Client: The target is an Rrf2 family transcriptional regulator from Hyphomicrobiales.

Target sequence: MRLTIHSDLAFRTLILLAAAGEEGVDIPKIAKTYDVSENHLRKVAQRLAQFGWVTSTRGRGGGLRLGVEPDKIFIGEVLRRMETDFALVDCLGHAPERCLITGNCGLQNIFGEALRAWFKVLDQYTLADALSRSRGLEKALQLG

Starting antibody Fv: VH: DVQLQESGPSLVKPSQTLSLTCSVTGDSIKNGEWSWIRKFPGNRLEYMGFVDPKGQTNYNPSLKSRISITRDTSKNQYYLDLNSVTTEDTATYYCANLSRGYWGQGTLVTVSA VL: DIVLTQSPATLSVTPGNSVSLSCRASQSVRSYLHWYQQKSHESPRLLIKYGHVLASGIPSRFSGSGSGTDFTLSINSVETEDFGMYFCQQRFRNSYTFGGGTKLEIK

Consultant: Every structure and outcome here is computed rather than measured, so real binding may differ.

Client: Numbering sequentially along each chain, the first design is HC Y102K/LC R30H. HC Tyr102 has no stable contact, while LC Arg30 salt-bridges to target Asp129, rests on Tyr125 and hydrogen-bonds to the Gln124 backbone. Keep, cut, or indifferent?

Consultant: Cut; predicted binding is far worse, with no reliable docking. Histidine is shorter and mostly neutral, so it probably loses the salt bridge, though either mutation could be responsible.

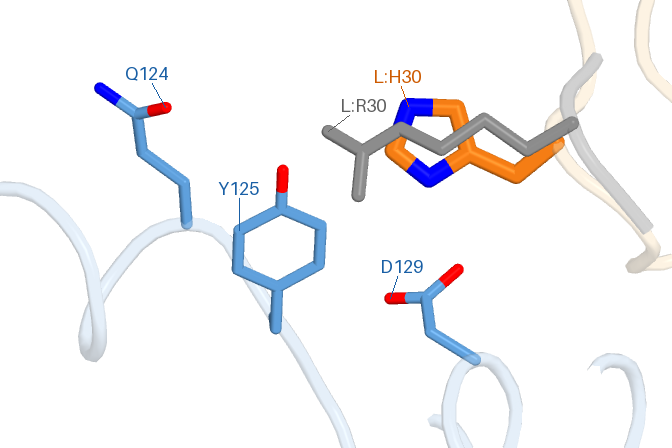
LC R30H beside target Gln124, Tyr125 and Asp129, with the old side chain gray, the new one orange and the target's residues blue. In every panel, a dashed line is a polar contact in that particular model; the discussion ignores those that don't recur across predictions.

Client: In HC S99I/LC Y32D, HC Ser99 touches target Glu69. LC Tyr32 lies against target Asp71, Ala128 and Asp129 and hydrogen-bonds to Thr126 and Asp129. Is this bad news for binding?

Consultant: Yes, predicted binding suffers badly, and the pose becomes uncertain. Replacing a ring with a negative charge beside two aspartates is a plausible cause, but the isoleucine may contribute.

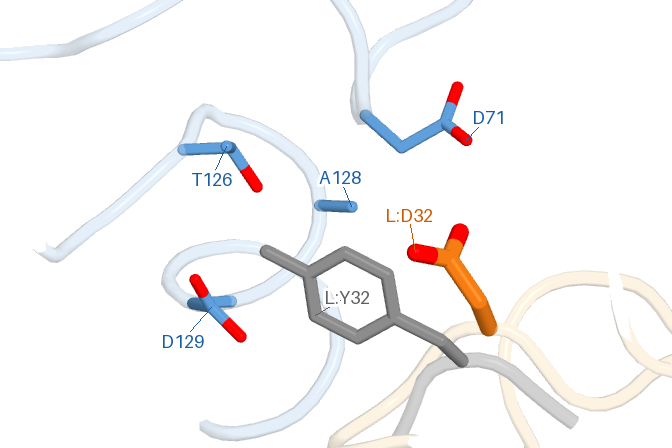
LC Y32D with target Asp71, Thr126, Ala128 and Asp129.

Client: HC N31S/P53R changes two residues with no lasting target contact. Is it a stronger binder than the parent, or a weaker one?

Consultant: Stronger, by prediction, and it becomes the parent. HC Ser31 meets target Gly67, while HC Arg53 lies on Val68 and hydrogen-bonds to the Phe51 backbone. The pose shifts, giving HC Asp27 a salt bridge to target Arg65 and costing LC Lys49 its bridge to Glu69. Engaging two idle positions probably helps, though the credit can't be divided.

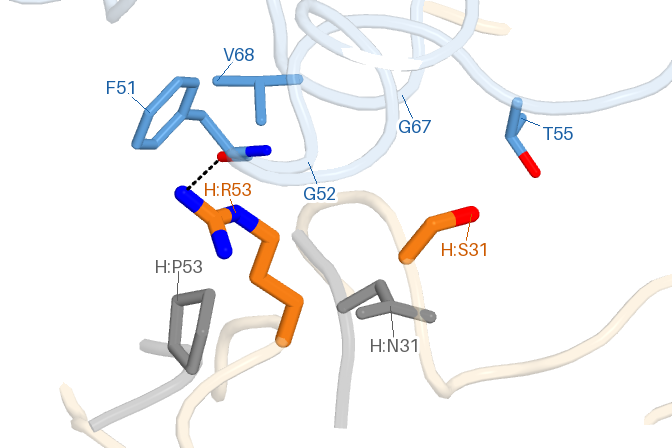
HC N31S/P53R with target Phe51, Gly52, Thr55, Gly67 and Val68.

Client: LC Tyr50, in CDR-L2, covers target Pro70, Asp71 and Ala128 and hydrogen-bonds to Asp71. Is LC Y50L a weaker or stronger partner?

Consultant: Much weaker, the prediction suggests. Leucine reaches target Ala128 and Leu131 but gives up Pro70 and Asp71. Hydrophobic bulk alone apparently can't replace a flat ring tipped with a hydroxyl.

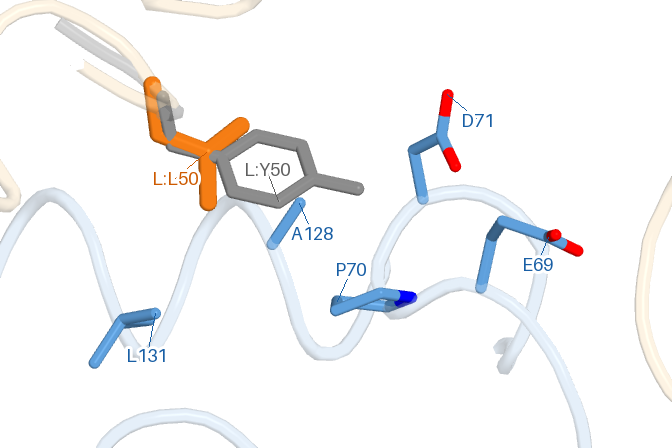
LC Y50L with target Glu69, Pro70, Asp71, Ala128 and Leu131.

Client: LC Ser56 touches target Glu23. Does LC S56T compromise binding?

Consultant: No, it is predicted to roughly match the parent, which stays. Threonine only grazes target Ala20 and Glu22, and HC Tyr102 loses a hydrogen bond to Glu22. This looks like a peripheral site where an extra methyl matters little.

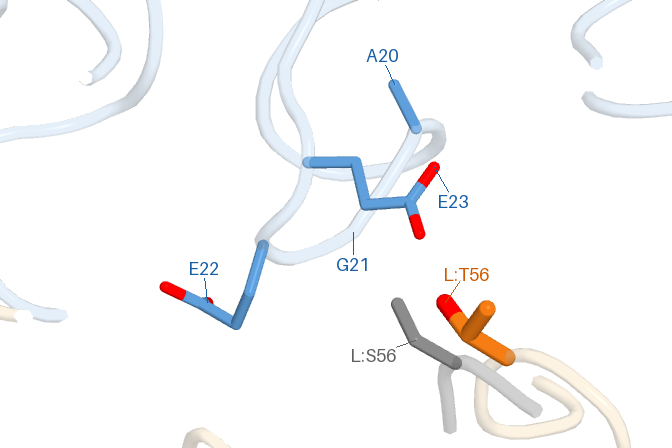
LC S56T with target Ala20, Gly21, Glu22 and Glu23.

Client: LC Y50N puts an amide in place of the tyrosine that contacts target Pro70, Asp71 and Ala128. Would swapping it in improve our hit?

Consultant: No, it is a large predicted setback, with no dependable pose. Asparagine can hydrogen-bond but is short and offers little packing surface. Together with leucine, it suggests this site needs both tyrosine's ring and its polar tip.

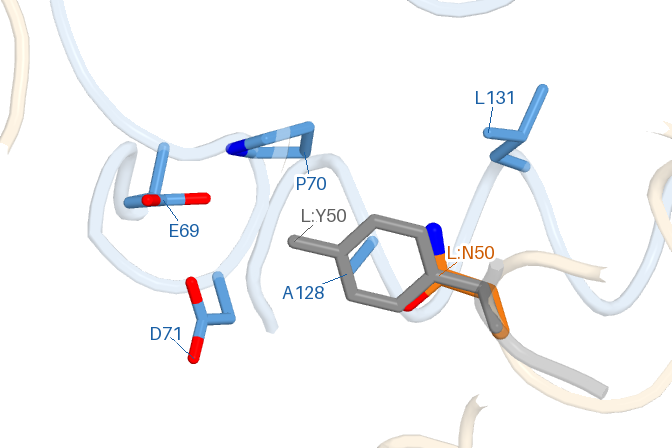
LC Y50N with target Glu69, Pro70, Asp71, Ala128 and Leu131.

Client: In HC S31E/LC Y96W, HC Ser31 sits against target Gly67, and LC Tyr96 hydrogen-bonds to target Lys72. Keep, cut, or indifferent?

Consultant: Cut; expected binding drops sharply and no convincing complex forms. Tryptophan lacks the hydroxyl that accepts lysine's hydrogen bond, and glutamate may be too large beside Gly67. Either could explain it.

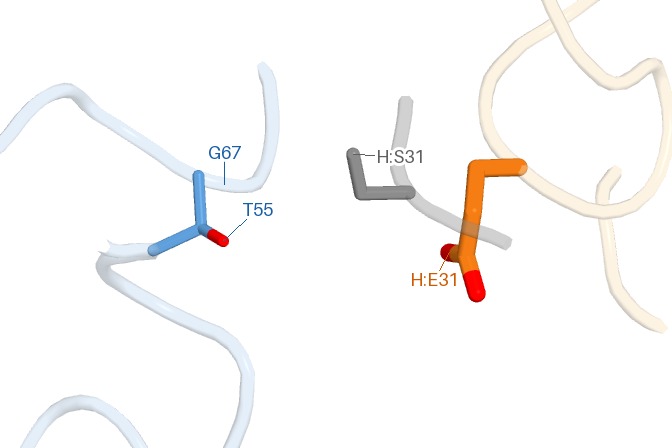
HC S31E with target Thr55 and Gly67.

Client: LC Val53 touches target Leu131. Is LC V53F bad news?

Consultant: No, very good news: predicted binding rises greatly, and this is the new parent. Phenylalanine keeps target Leu131 and extends to Glu138. LC Arg91 also gains a salt bridge to target Asp71, and LC Tyr50 a hydrogen bond to that residue's backbone. The larger ring probably covers surface valine couldn't reach and helps seat the LC.

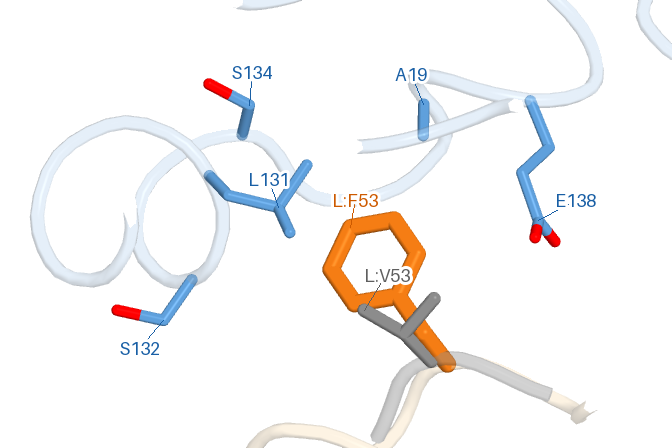
LC V53F with target Ala19, Leu131, Ser132, Ser134 and Glu138.

Client: LC Arg30 still holds target Asp129, Tyr125 and the Gln124 backbone. Is LC R30Q stronger or weaker than the parent?

Consultant: Far weaker in the prediction, with no trustworthy placement. Glutamine can donate hydrogen bonds but can't form a salt bridge. This lone mutation points to arginine's charge and reach, which also fits the earlier histidine design.

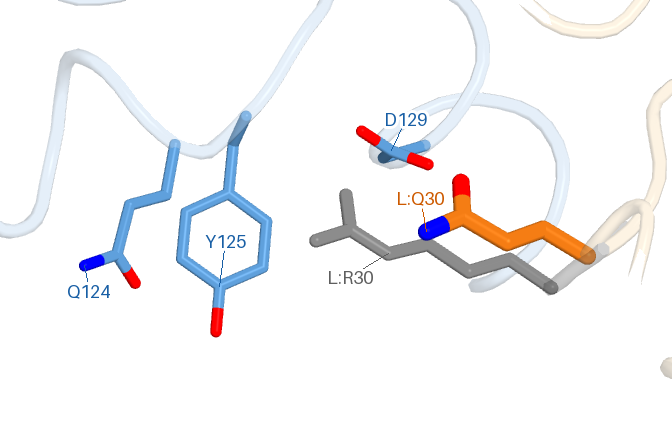
LC R30Q with target Gln124, Tyr125 and Asp129.

Client: HC Gly32 makes a backbone-to-backbone hydrogen bond with target Gly67. Is HC G32F a weaker or stronger partner?

Consultant: Apparently neither; computed binding is about level, so the parent stays. Phenylalanine keeps that bond and lies along target Leu66 through Glu69. However, HC Ser99 loses a hydrogen bond to Glu69, and the recent LC Arg91 and Tyr50 bonds to Asp71 disappear. Gains and losses may cancel.

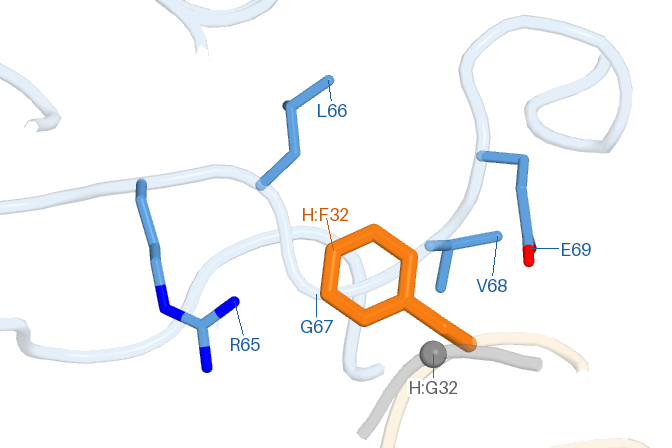
HC G32F with target Arg65, Leu66, Gly67, Val68 and Glu69.

Client: In HC S99E/LC S31G, HC Ser99 hydrogen-bonds to target Glu69, and LC Ser31 just brushes target Ser132. Does the pair compromise binding?

Consultant: No, it is a predicted improvement and becomes the parent. HC Glu99 rests on target Glu69 and Pro70, though its charge sits near Asp71, so its contacts don't readily explain the gain. LC Gly31 still skims Ser132, while LC His52 gains hydrogen bonds to the target backbone at Leu131, Ser132 and Ser134. Glycine may let the LC settle closer, but neither mutation is isolated.

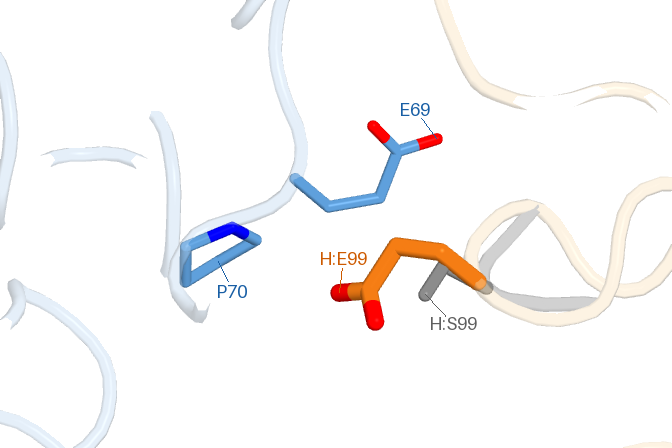
HC S99E with target Glu69 and Pro70.

Client: With LC Gly31 only lightly touching target Ser132, would LC G31K improve our hit?

Consultant: No, it is a major predicted setback, leaving no reliable pose. Serine and glycine both fit, so a long, charged side chain may crowd the target or be repelled by its Arg133 and Arg135.

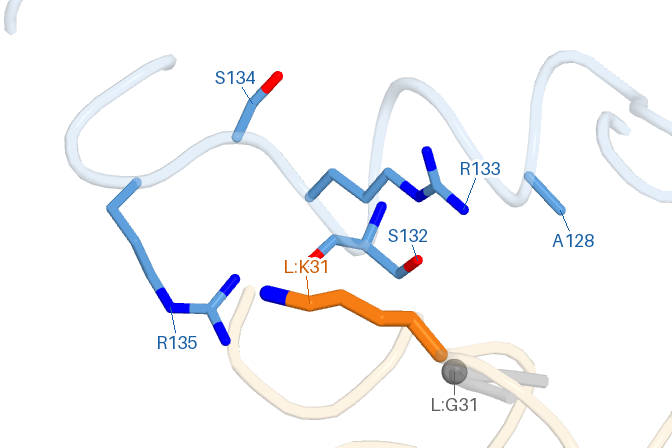
LC G31K, laid onto the parent's pose, with target Ala128, Ser132, Arg133, Ser134 and Arg135.

Client: In HC G32N/LC R91K, HC Gly32 has its backbone bond to target Gly67, and LC Arg91 salt-bridges to target Asp71. Keep, cut, or indifferent?

Consultant: Cut; modelled binding is much worse. LC Lys91 keeps the salt bridge, but HC Asn32 has no stable contact, and HC Val2 and Asp27 leave target Arg58. That hints at a loosened HC, although lysine can't be cleared.

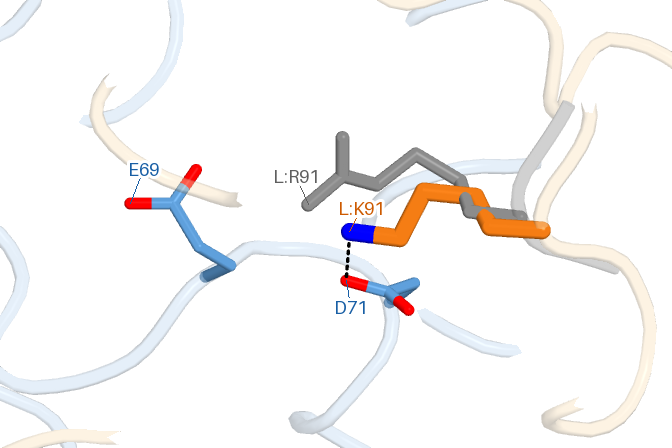
LC R91K with target Glu69 and Asp71.

Client: HC G32Q/E99R replaces the same glycine bonded to target Gly67, plus the glutamate lying on Glu69 and Pro70 near Asp71. Is that bad news?

Consultant: Yes, predicted binding suffers heavily. HC Arg99 gains a salt bridge to target Asp71 but approaches the positive Lys72. HC Gln32 loses Gly67, and the Arg58 contacts go again. Both amide designs lose the backbone bond that phenylalanine kept, so that bond may matter more than side-chain size, though each carries a second mutation.

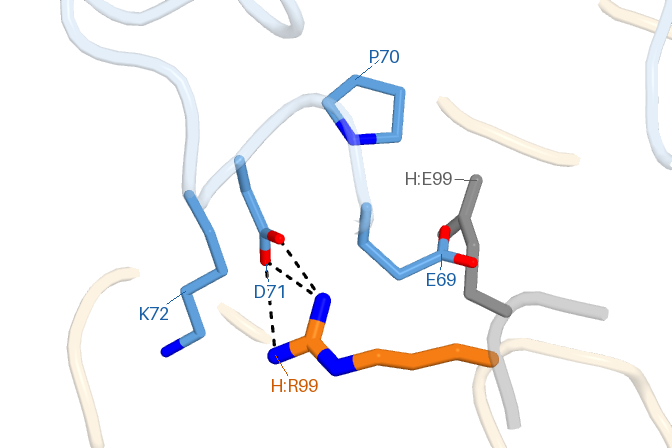
HC E99R with target Glu69, Pro70, Asp71 and Lys72.

Client: Which design is best overall?

Consultant: The one carrying HC N31S/P53R/S99E and LC S31G/V53F. It is predicted to bind far better than the start, with a confidently modelled interface.

Its sequence: VH: DVQLQESGPSLVKPSQTLSLTCSVTGDSIKSGEWSWIRKFPGNRLEYMGFVDRKGQTNYNPSLKSRISITRDTSKNQYYLDLNSVTTEDTATYYCANLERGYWGQGTLVTVSA VL: DIVLTQSPATLSVTPGNSVSLSCRASQSVRGYLHWYQQKSHESPRLLIKYGHFLASGIPSRFSGSGSGTDFTLSINSVETEDFGMYFCQQRFRNSYTFGGGTKLEIK

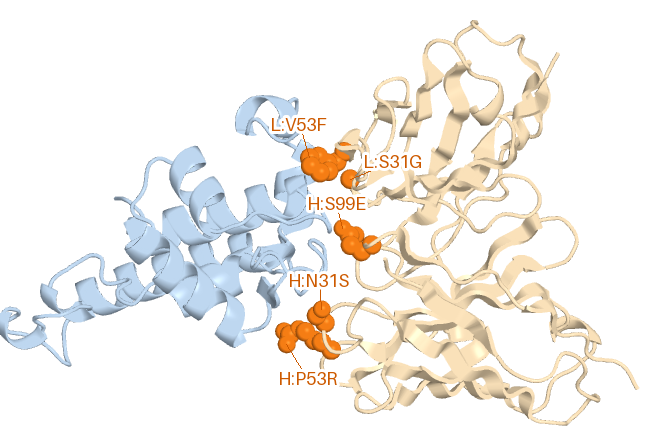
The whole final complex, with the target pale blue, the binder pale orange and side chains that differ from the start as orange spheres.

Client: What does this target want from a binder?

Consultant: The predictions favor arginine at LC 30 and tyrosine at LC 32 around target Asp129, and tyrosine at LC 50 over Pro70 and Asp71, with LC Arg91 pairing with Asp71. They favor a large aromatic at LC 53, where phenylalanine ends up against target Ala19, Leu137 and Glu138. LC 31 is best kept small, beside the LC His52 bonds to the target backbone.

On the HC, they favor Ser31 with Arg53 around target Gly67 and Val68, and an intact backbone bond from position 32 to Gly67. HC Glu99 is supported only together with LC Gly31. Target Lys72 is held by HC Glu33 and LC Tyr96, and target Glu22 by HC Arg100.

They argue against removing the charge at LC 30, shrinking LC Tyr50 or putting lysine at LC 31. Less certainly, because they come in paired mutations, avoid aspartate at LC 32 and amide side chains at HC 32.